# Substitutions in a minibinder against an AP complex sigma subunit

A phenylalanine on a helix of the target, the AP complex subunit sigma from Agaricomycetes, offered its ring to two helices of a 72-residue minibinder. Around it lay other hydrophobic side chains and several acidic ones.

Target sequence: MIHAVLIFNTSGVARLTKFYTPLHQSSQTLVQKIFSLIHSRPAGLCNFLDAPELEAFLGPKDEVGERWQVVYRNYATLYFVFIVDGAESELGILDLIQVLVECLDRAFENVCELDLVFHFDEVHHILAEIIQGGLVLETNVEEIDASGM

Starting binder sequence: SSEKEKKRLLKKAYEMLELMGMSAKEILDLLGDMEEESKNRTGLSPKKRKENELMEEILKELREEYAKIEAQ

The two are predicted to dock like this:
């Protein structure tokens, strides 16, 4: 299951937050925590990590060996970040991030941070075409464009 | 009309800022960052450039409003 989608800039300032699971703390505190985890990573590490620190925000994992995972990609000045559980493939989520970015680029003619703020309703609509209730609905960029256009 | 579009974008910006649950100081910092981003954009289509100019006007107005709130 996908539990959250976050977009923030290279300074850790949120441009979009979507939660599919209730938070035990503020979303702003979560964004700062995620940013600190990502920002401190050495260059060349893979774009996913286990994040047991997220238990304070999302609750403990019920299953032995299950952990909260953070999957992210950097596109220009933006970090696209997915918080997932063990049911999701990390490589599958990296591909999903690329689908999301492609859909945004098509909608906004080279998406930028300002588009996320001034067109947040259209961004959330695109995200809802891809993900509903933390489950992936559609990954075909052409189908997402057709339904949003 | 340009004024109708500006009002629409302004309403969206207020709505987004409300959803983020930030303090007036945090909002001022965000608006400053966005103004710098807008000034540094290049390679825009004519349509996108007009939209960017409206966004710049809105950002200035929002900063002025939140600066008054913070000063009180």
């Amino acid at each position: 299951m996908i539990h959250a989608v976050l977009i923030f800039n290279t300074s850790g300032v949120a441009r979009l937050t979507k939660f599919y699971t209730p938070l035990h703390q503020s979303s702003q505190t979560l964004v700062q925590k995620i940013f600190s985890l990502i920002h401190s990573r050495p260059a060349g590490l893979c774009n996913f990590l286990d994040a047991p620190e997220l238990e304070a925000f999302l609750g403990p994992k019920d299953e032995v060996g299950e952990r909260w995972q953070v999957v992210y990609r950097n596109y220009a000045t933006l970090y696209f970040v997915f918080i997932v559980d063990g049911a999701e493939s990390e490589l599958g989520i990296l591909d999903l991030i690329q689908v999301l970015v492609e859909c945004l680029d098509r909608a906004f003619e080279n998406v930028c941070e300002l588009d996320l703020v001034f067109h947040f309703d259209e961004v959330h609509h695109i995200l809802a075409e891809i993900i509903q209730g933390g489950l992936v609905l559609e990954t075909n960029v052409e189908e997402i464009d057709a339904s949003g256009m | 009309s340009s004024e109708k579009e500006k009002k629409r974008l302004l309403k969206k910006a207020y709505e987004m800022l409300e959803l983020m649950g930030m303090s007036a100081k945090e909002i001022l910092d965000l608006l400053g960052d966005m103004e710098e981003e807008s000034k540094n954009r290049t390679g825009l289509s004519p349509k996108k450039r007009k939209e960017n100019e409206l966004m710049e006007e809105i950002l200035k107005e929002l900063r002025e409003e939140y600066a008054k709130i913070e000063a009180q």

That residue, the target's Phe118, met Leu9, Lys12 and Ala13 from the binder's first helix and Met55, Ile58 and Leu59 from its third. Each mutant was made from the best design so far, called the baseline, and compared with it. All structures and changes in binding described here were computed, not measured.

## Ser45→Tyr

Within the binder, Ser45→Tyr decreased the predicted affinity for the target. This loop serine had formed a hydrogen bond with the target's Glu109. The mutant could not be placed reliably, but a bulky ring may have been unable to put its hydroxyl where serine's had been.

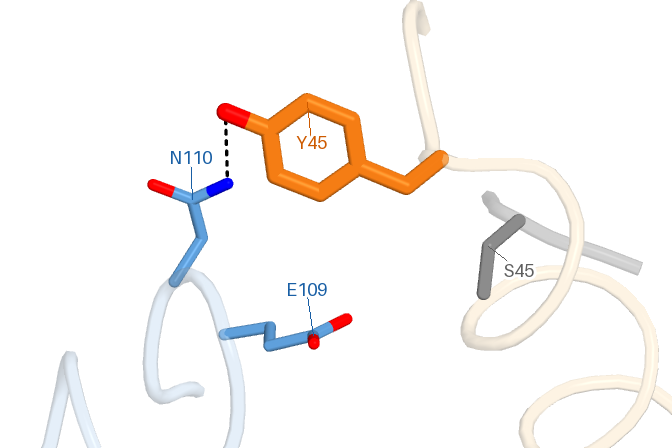
Ser45→Tyr beside the target's Glu109 and Asn110, with the old side chain gray, the new one orange and target residues blue. In every panel, a dashed line is a polar contact in that particular model; a bond that most other predictions lack is treated as absent in the text.

## Met20→Leu

Met20→Leu was expected to leave binding about as it was. In the first helix, leucine rested against the target's Ala14, which methionine had only grazed, but the binder's Lys12 lost contact with the target's Phe118. The two effects may have cancelled, and methionine stayed.

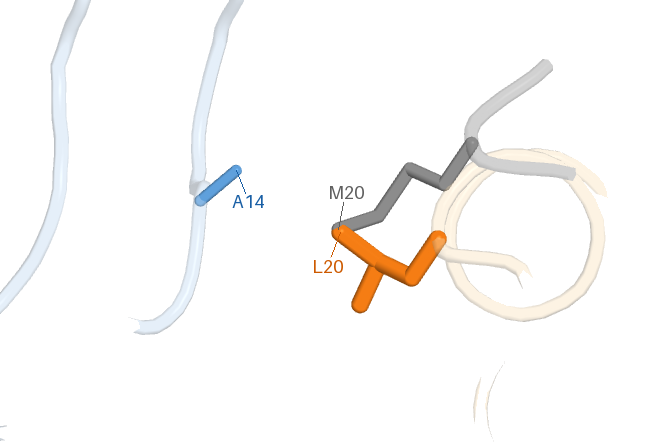
Met20→Leu beside the target's Ala14.

## Glu51→Gln

Once Glu51→Gln was introduced, the design became a weaker binder in the prediction. This third-helix glutamate had hydrogen-bonded to the target's His119 while lying near the like-charged Asp115. No dependable arrangement emerged for the neutral amide, suggesting that the carboxylate contributed more than any repulsion cost.

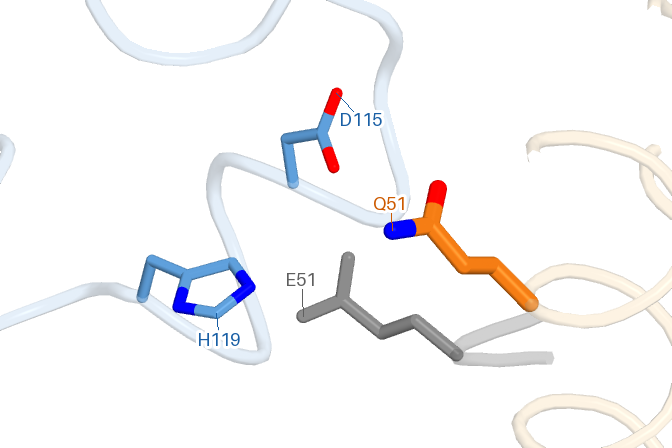
Glu51→Gln with the target's Asp115 and His119.

## Glu51→Lys

The Glu51→Lys mutant was dropped, as it was predicted to bind worse. A positive charge might have complemented the target's Asp115, but lysine cannot accept a hydrogen bond from the neighbouring His119. The mutant's placement was too uncertain to confirm that explanation.

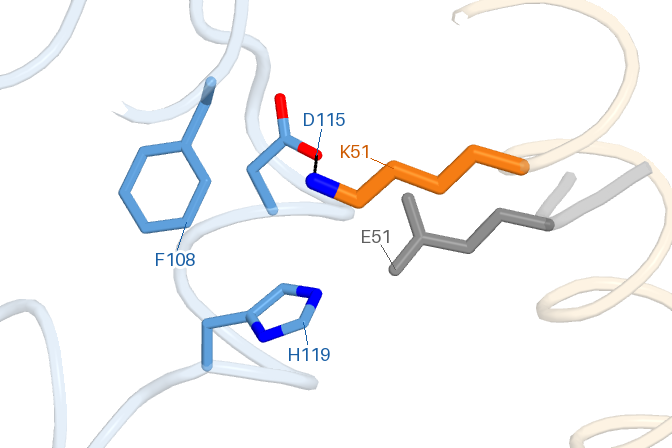
Glu51→Lys with the target's Phe108, Asp115 and His119.

## Glu26→Ala

The Glu26→Ala change did not appreciably alter the computed affinity and was set aside. Alanine gave up a glancing contact between this second-helix position and the target's Gln28, which instead formed hydrogen bonds with the backbone of the binder's Met20 and Gly21.

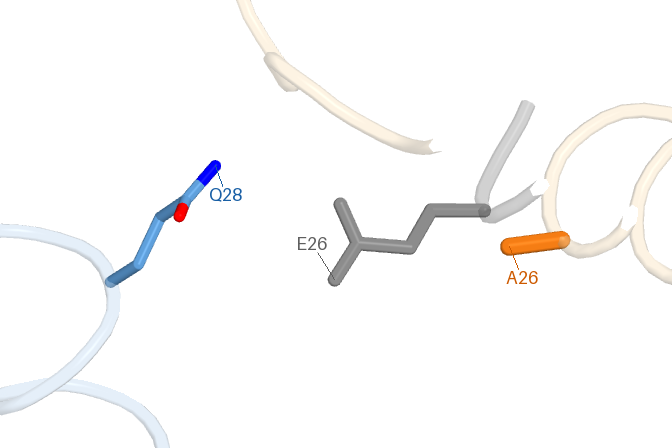
Glu26→Ala near the target's Gln28.

## Ser45→His

Ser45→His was expected to weaken binding. Histidine can form hydrogen bonds, yet like tyrosine it yielded no well-defined complex. Both results suggested that the loop needed a small side chain to engage the target's Glu109.

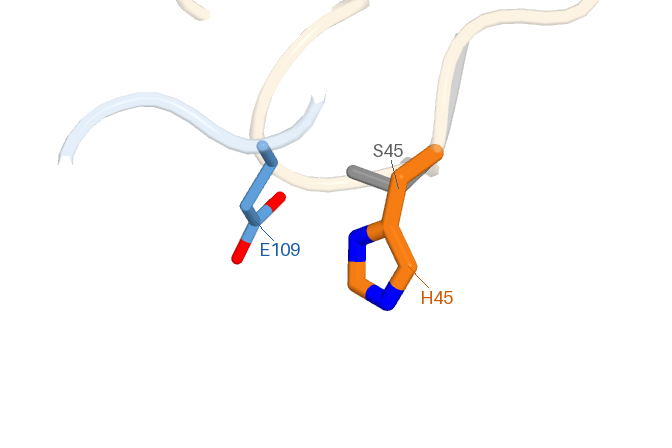
Ser45→His, laid onto the earlier design's pose, beside the target's Glu109.

## Ser38→Met

With Ser38→Met in place, the design was modelled as a weaker binder. The second-helix serine had only brushed the target's Leu114. Methionine offered more hydrophobic surface but may have crowded the site; without a trustworthy structure, the cause remained open.

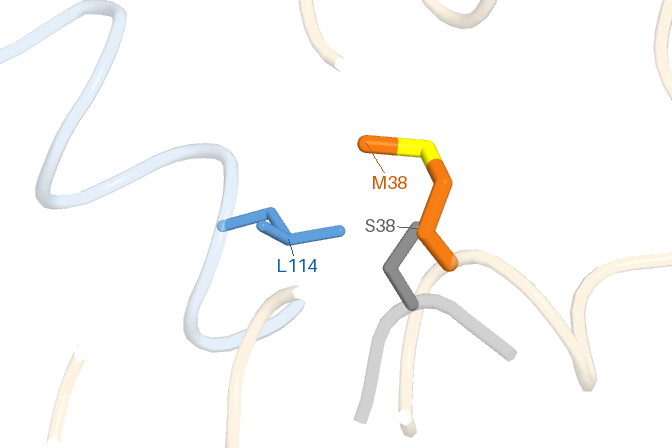
Ser38→Met beside the target's Leu114.

## Arg8→Ser

The Arg8→Ser mutant brought no real predicted gain or loss and was not retained. Neither side chain made lasting contact with the target from this first-helix position, which probably explained why the charge was dispensable.

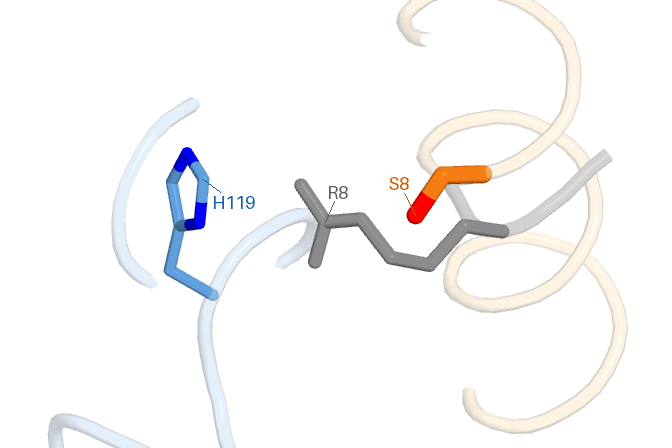
Arg8→Ser, shown with the target's His119.

## Leu30→Ile

Within the second helix, Leu30→Ile left the predicted affinity essentially unaltered. Leucine had lightly touched the target's Val13 and Arg15. Isoleucine settled against that valine, but the binder's Met55 lost its packing with the target's Leu114. Leucine remained in the baseline.

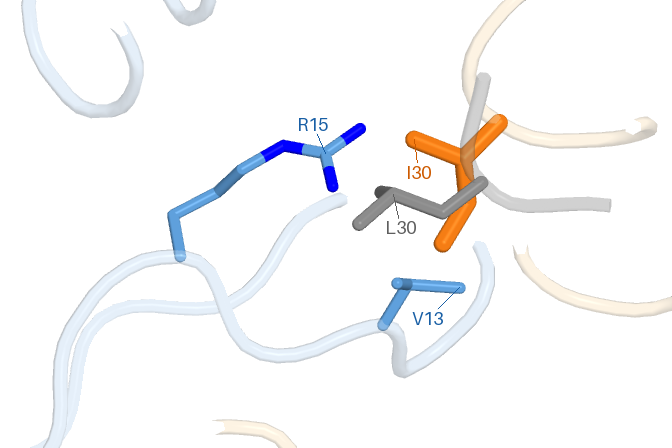
Leu30→Ile with the target's Val13 and Arg15.

## Leu9→Met

Leu9→Met was expected to leave binding much the same and was not adopted. Methionine preserved leucine's contact with the target's Phe118, apparently serving as a similar hydrophobic partner. Elsewhere, the binder's Lys12 and Met16 lost their packing against the target's Phe118 and Arg15, respectively.

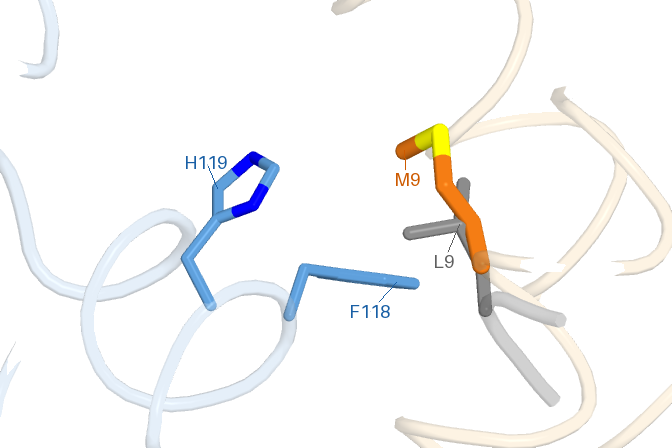
Leu9→Met with the target's Phe118 and His119.

## Glu26→Asp

Once Glu26→Asp was introduced, predicted binding became neither tighter nor weaker. The shorter acid, like alanine, had no persistent partner, implying that the faint contact with the target's Gln28 mattered little. The starting design was still the baseline.

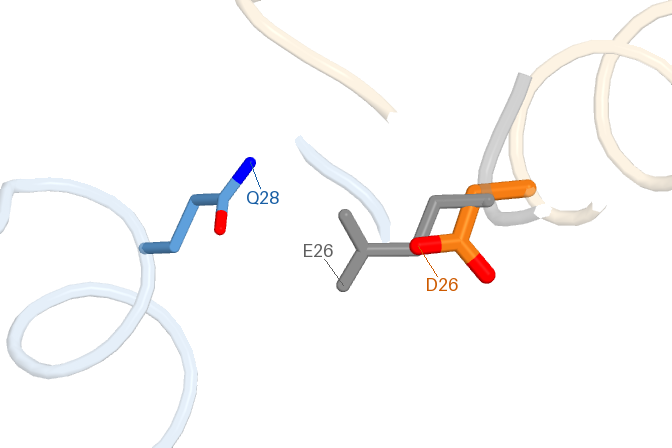
Glu26→Asp near the target's Gln28.

## Met16→Tyr

The Met16→Tyr mutant was predicted to bind far better and became the baseline. Methionine, in the first helix, had lain against the target's Arg15, Val117 and Phe120. Tyrosine kept the contacts with Val117 and Phe120 and formed a hydrogen bond to the backbone of Arg15. In addition, the binder's Asp33 gained a salt bridge with that arginine, and the binder's Ser38 closed against the target's Leu114.

Tyrosine probably suited this site because its ring could cover hydrophobic side chains while holding a hydroxyl within reach of the polar backbone.

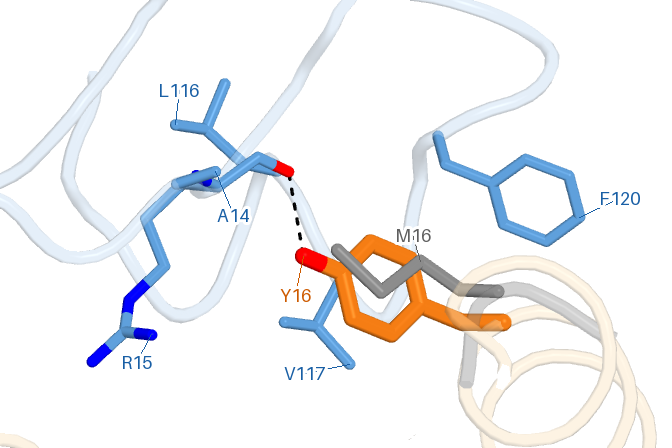
Met16→Tyr among the target's Ala14, Arg15, Leu116, Val117 and Phe120.

## Glu51→Asp

In the binder now carrying Tyr16, Glu51→Asp decreased the computed affinity. Aspartate lost the hydrogen bond to the target's His119 and found no stable replacement, while the binder's Ser38 slipped from the target's Leu114. Together with the glutamine and lysine mutants, this suggested that the position needed both a carboxylate and glutamate's reach.

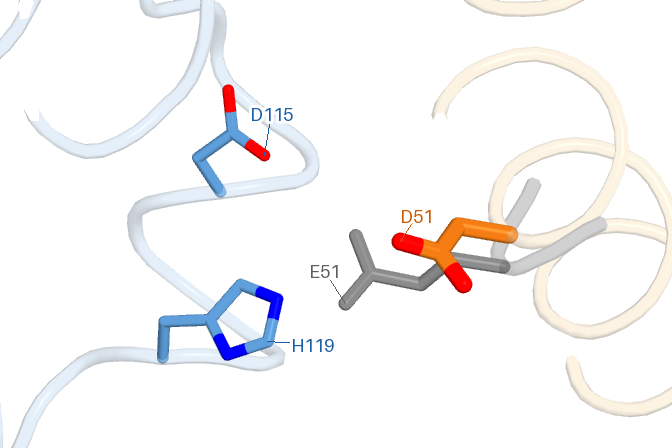
Glu51→Asp with the target's Asp115 and His119.

## Met55→Phe

Met55→Phe was expected to make little difference to binding and was not carried forward. In this baseline, methionine contacted the target's Phe118, whereas phenylalanine also reached Leu114. The binder's Lys12 and Arg41 gained packing with the target's Phe120 and Leu114, respectively, but the binder's Glu37 and Arg41 both left the target's Cys112. The ring seemed to redistribute contacts without net benefit.

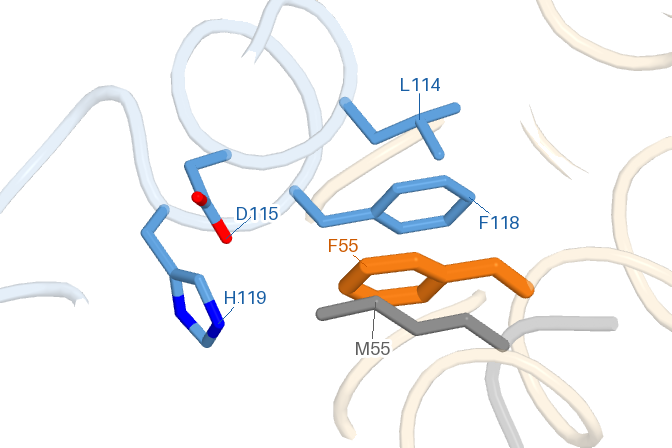
Met55→Phe with the target's Leu114, Asp115, Phe118 and His119.

## Leu9→Asp

Once Leu9→Asp was introduced, the design became a far weaker binder by prediction, with no reliable position on the target. Leucine and methionine had each given the target's Phe118 a nonpolar partner. Aspartate presumably fared badly because burying a charge against an aromatic ring strips away water without supplying a compensating interaction.

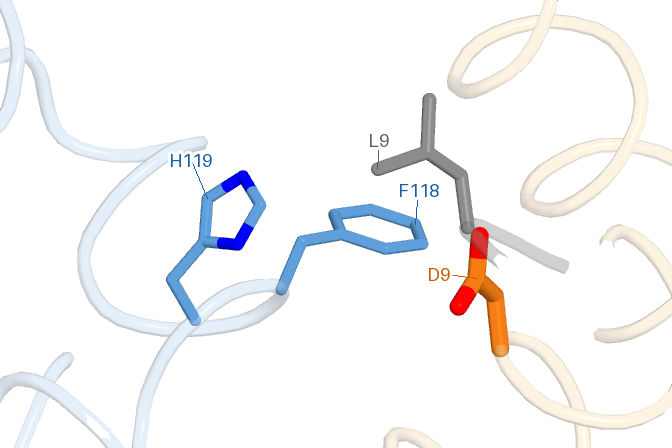
Leu9→Asp with the target's Phe118 and His119.

## Met34→Leu

The Met34→Leu mutant was kept as the new baseline, being predicted to bind better. From the second helix, leucine retained methionine's contacts with the target's Leu114 and Val117 and extended them to Glu113. The binder's Tyr16 also reached the target's Leu116, and the binder's Glu37 gained a hydrogen bond to the target's backbone at Leu114. The shorter, branched side chain may have let the helix seat more closely.

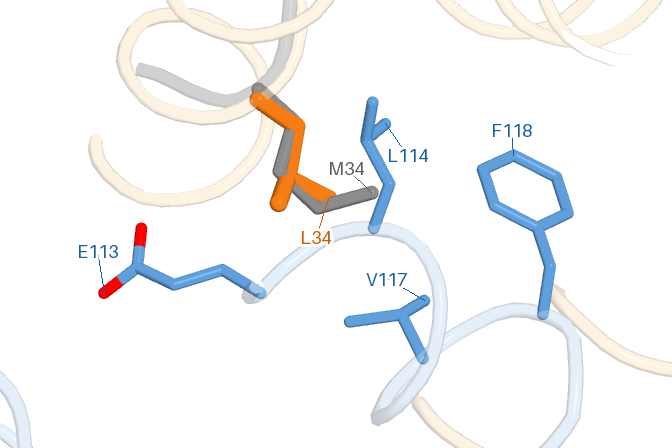
Met34→Leu among the target's Glu113, Leu114, Val117 and Phe118.

## Leu17→Phe

Within the binder, Leu17→Phe increased the predicted affinity, and it joined Tyr16 and Leu34 in the baseline. Neither residue at this first-helix position touched the target consistently, and the binder's Tyr16 lost its contact with the target's Leu116. The contacts therefore did not explain the gain, although better packing inside the binder was one possibility.

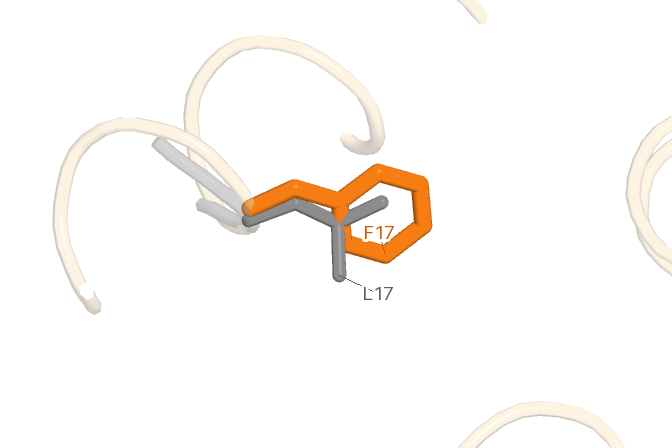
Leu17→Phe, with no target residue close enough to be drawn.

## Asp33→Leu

Asp33→Leu was expected to leave binding roughly unchanged, so aspartate stayed. This second-helix acid had formed a salt bridge with the target's Arg15 while lying near the like-charged Glu113; leucine merely skimmed the target's Asn9 and Arg15. Losing an attraction and a repulsion together may have balanced out. The binder's Ser45 backbone and Lys48 also gained contacts with the target's Glu109, while that lysine lost its hydrogen bond to the target's Phe108 backbone.

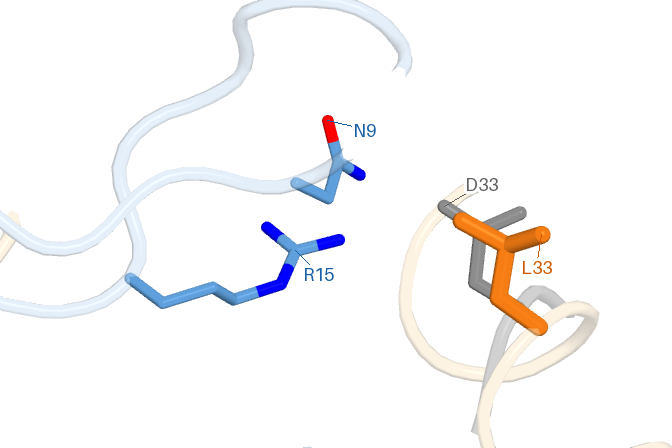
Asp33→Leu with the target's Asn9 and Arg15.

## Lys48→Arg

With Lys48→Arg introduced, modelled binding was neither tighter nor weaker, and lysine was retained. In the third helix, arginine preserved the hydrogen bond to the target's Phe108 backbone and the salt bridge with its Asp115, adding packing against Phe108 and Glu109. However, the binder's Arg41 exchanged the target's Cys112 for Leu114 and lost its own bridge to Asp115, perhaps offsetting that addition.

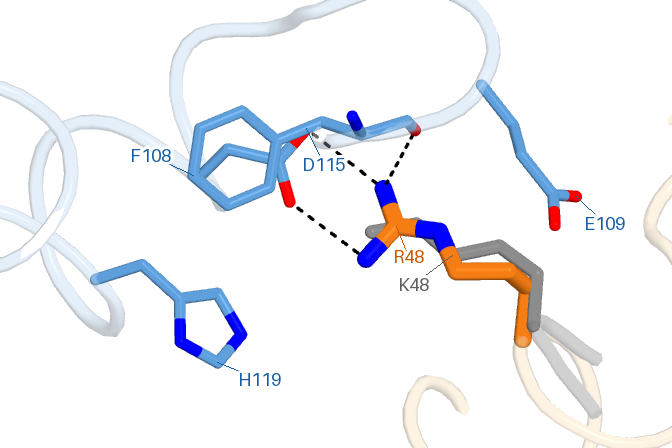
Lys48→Arg with the target's Phe108, Glu109, Asp115 and His119.

## The resulting design and the target's preferences

The best design combined Met16→Tyr/Leu17→Phe/Met34→Leu. It was predicted to bind far better than the starting design, and its interface was modelled with confidence.

Final binder sequence: SSEKEKKRLLKKAYEYFELMGMSAKEILDLLGDLEEESKNRTGLSPKKRKENELMEEILKELREEYAKIEAQ

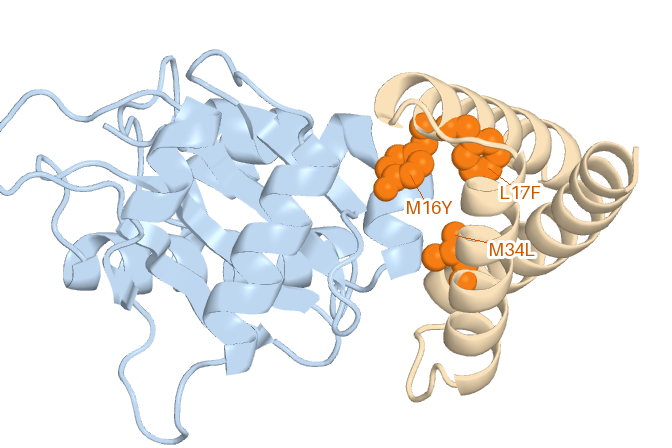
The final complex, with the target pale blue, the binder pale orange and the side chains of Met16→Tyr/Leu17→Phe/Met34→Leu as orange spheres.

The predictions favored a hydrophobic centre, with the binder's Leu9, Ala13, Met55, Ile58 and Leu59 surrounding the target's Phe118. The largest gain came from tyrosine at binder position 16, which covered the target's Val117 and Phe120 while bonding to the backbone of its Arg15. Leucine was preferred to methionine at position 34, against the target's Glu113, Leu114 and Val117, and phenylalanine helped at position 17 without steady target contact.

Around this centre, the predictions favored polar side chains of suitable length: a small serine at binder position 45 for the target's Glu109, glutamate at 51 for its His119, and lysine or arginine at 48 for its Asp115 and Phe108 backbone. The binder's Glu37 also bonded to the target's backbone but was never varied.

The substitutions tried at binder positions 8, 20, 26, 30, 33 and 55 made little computed difference, even when they added contacts. What the predictions disfavored was an acid at position 9, methionine at 38, a ring at 45, and any shortening, neutralization or charge reversal of the binder's Glu51.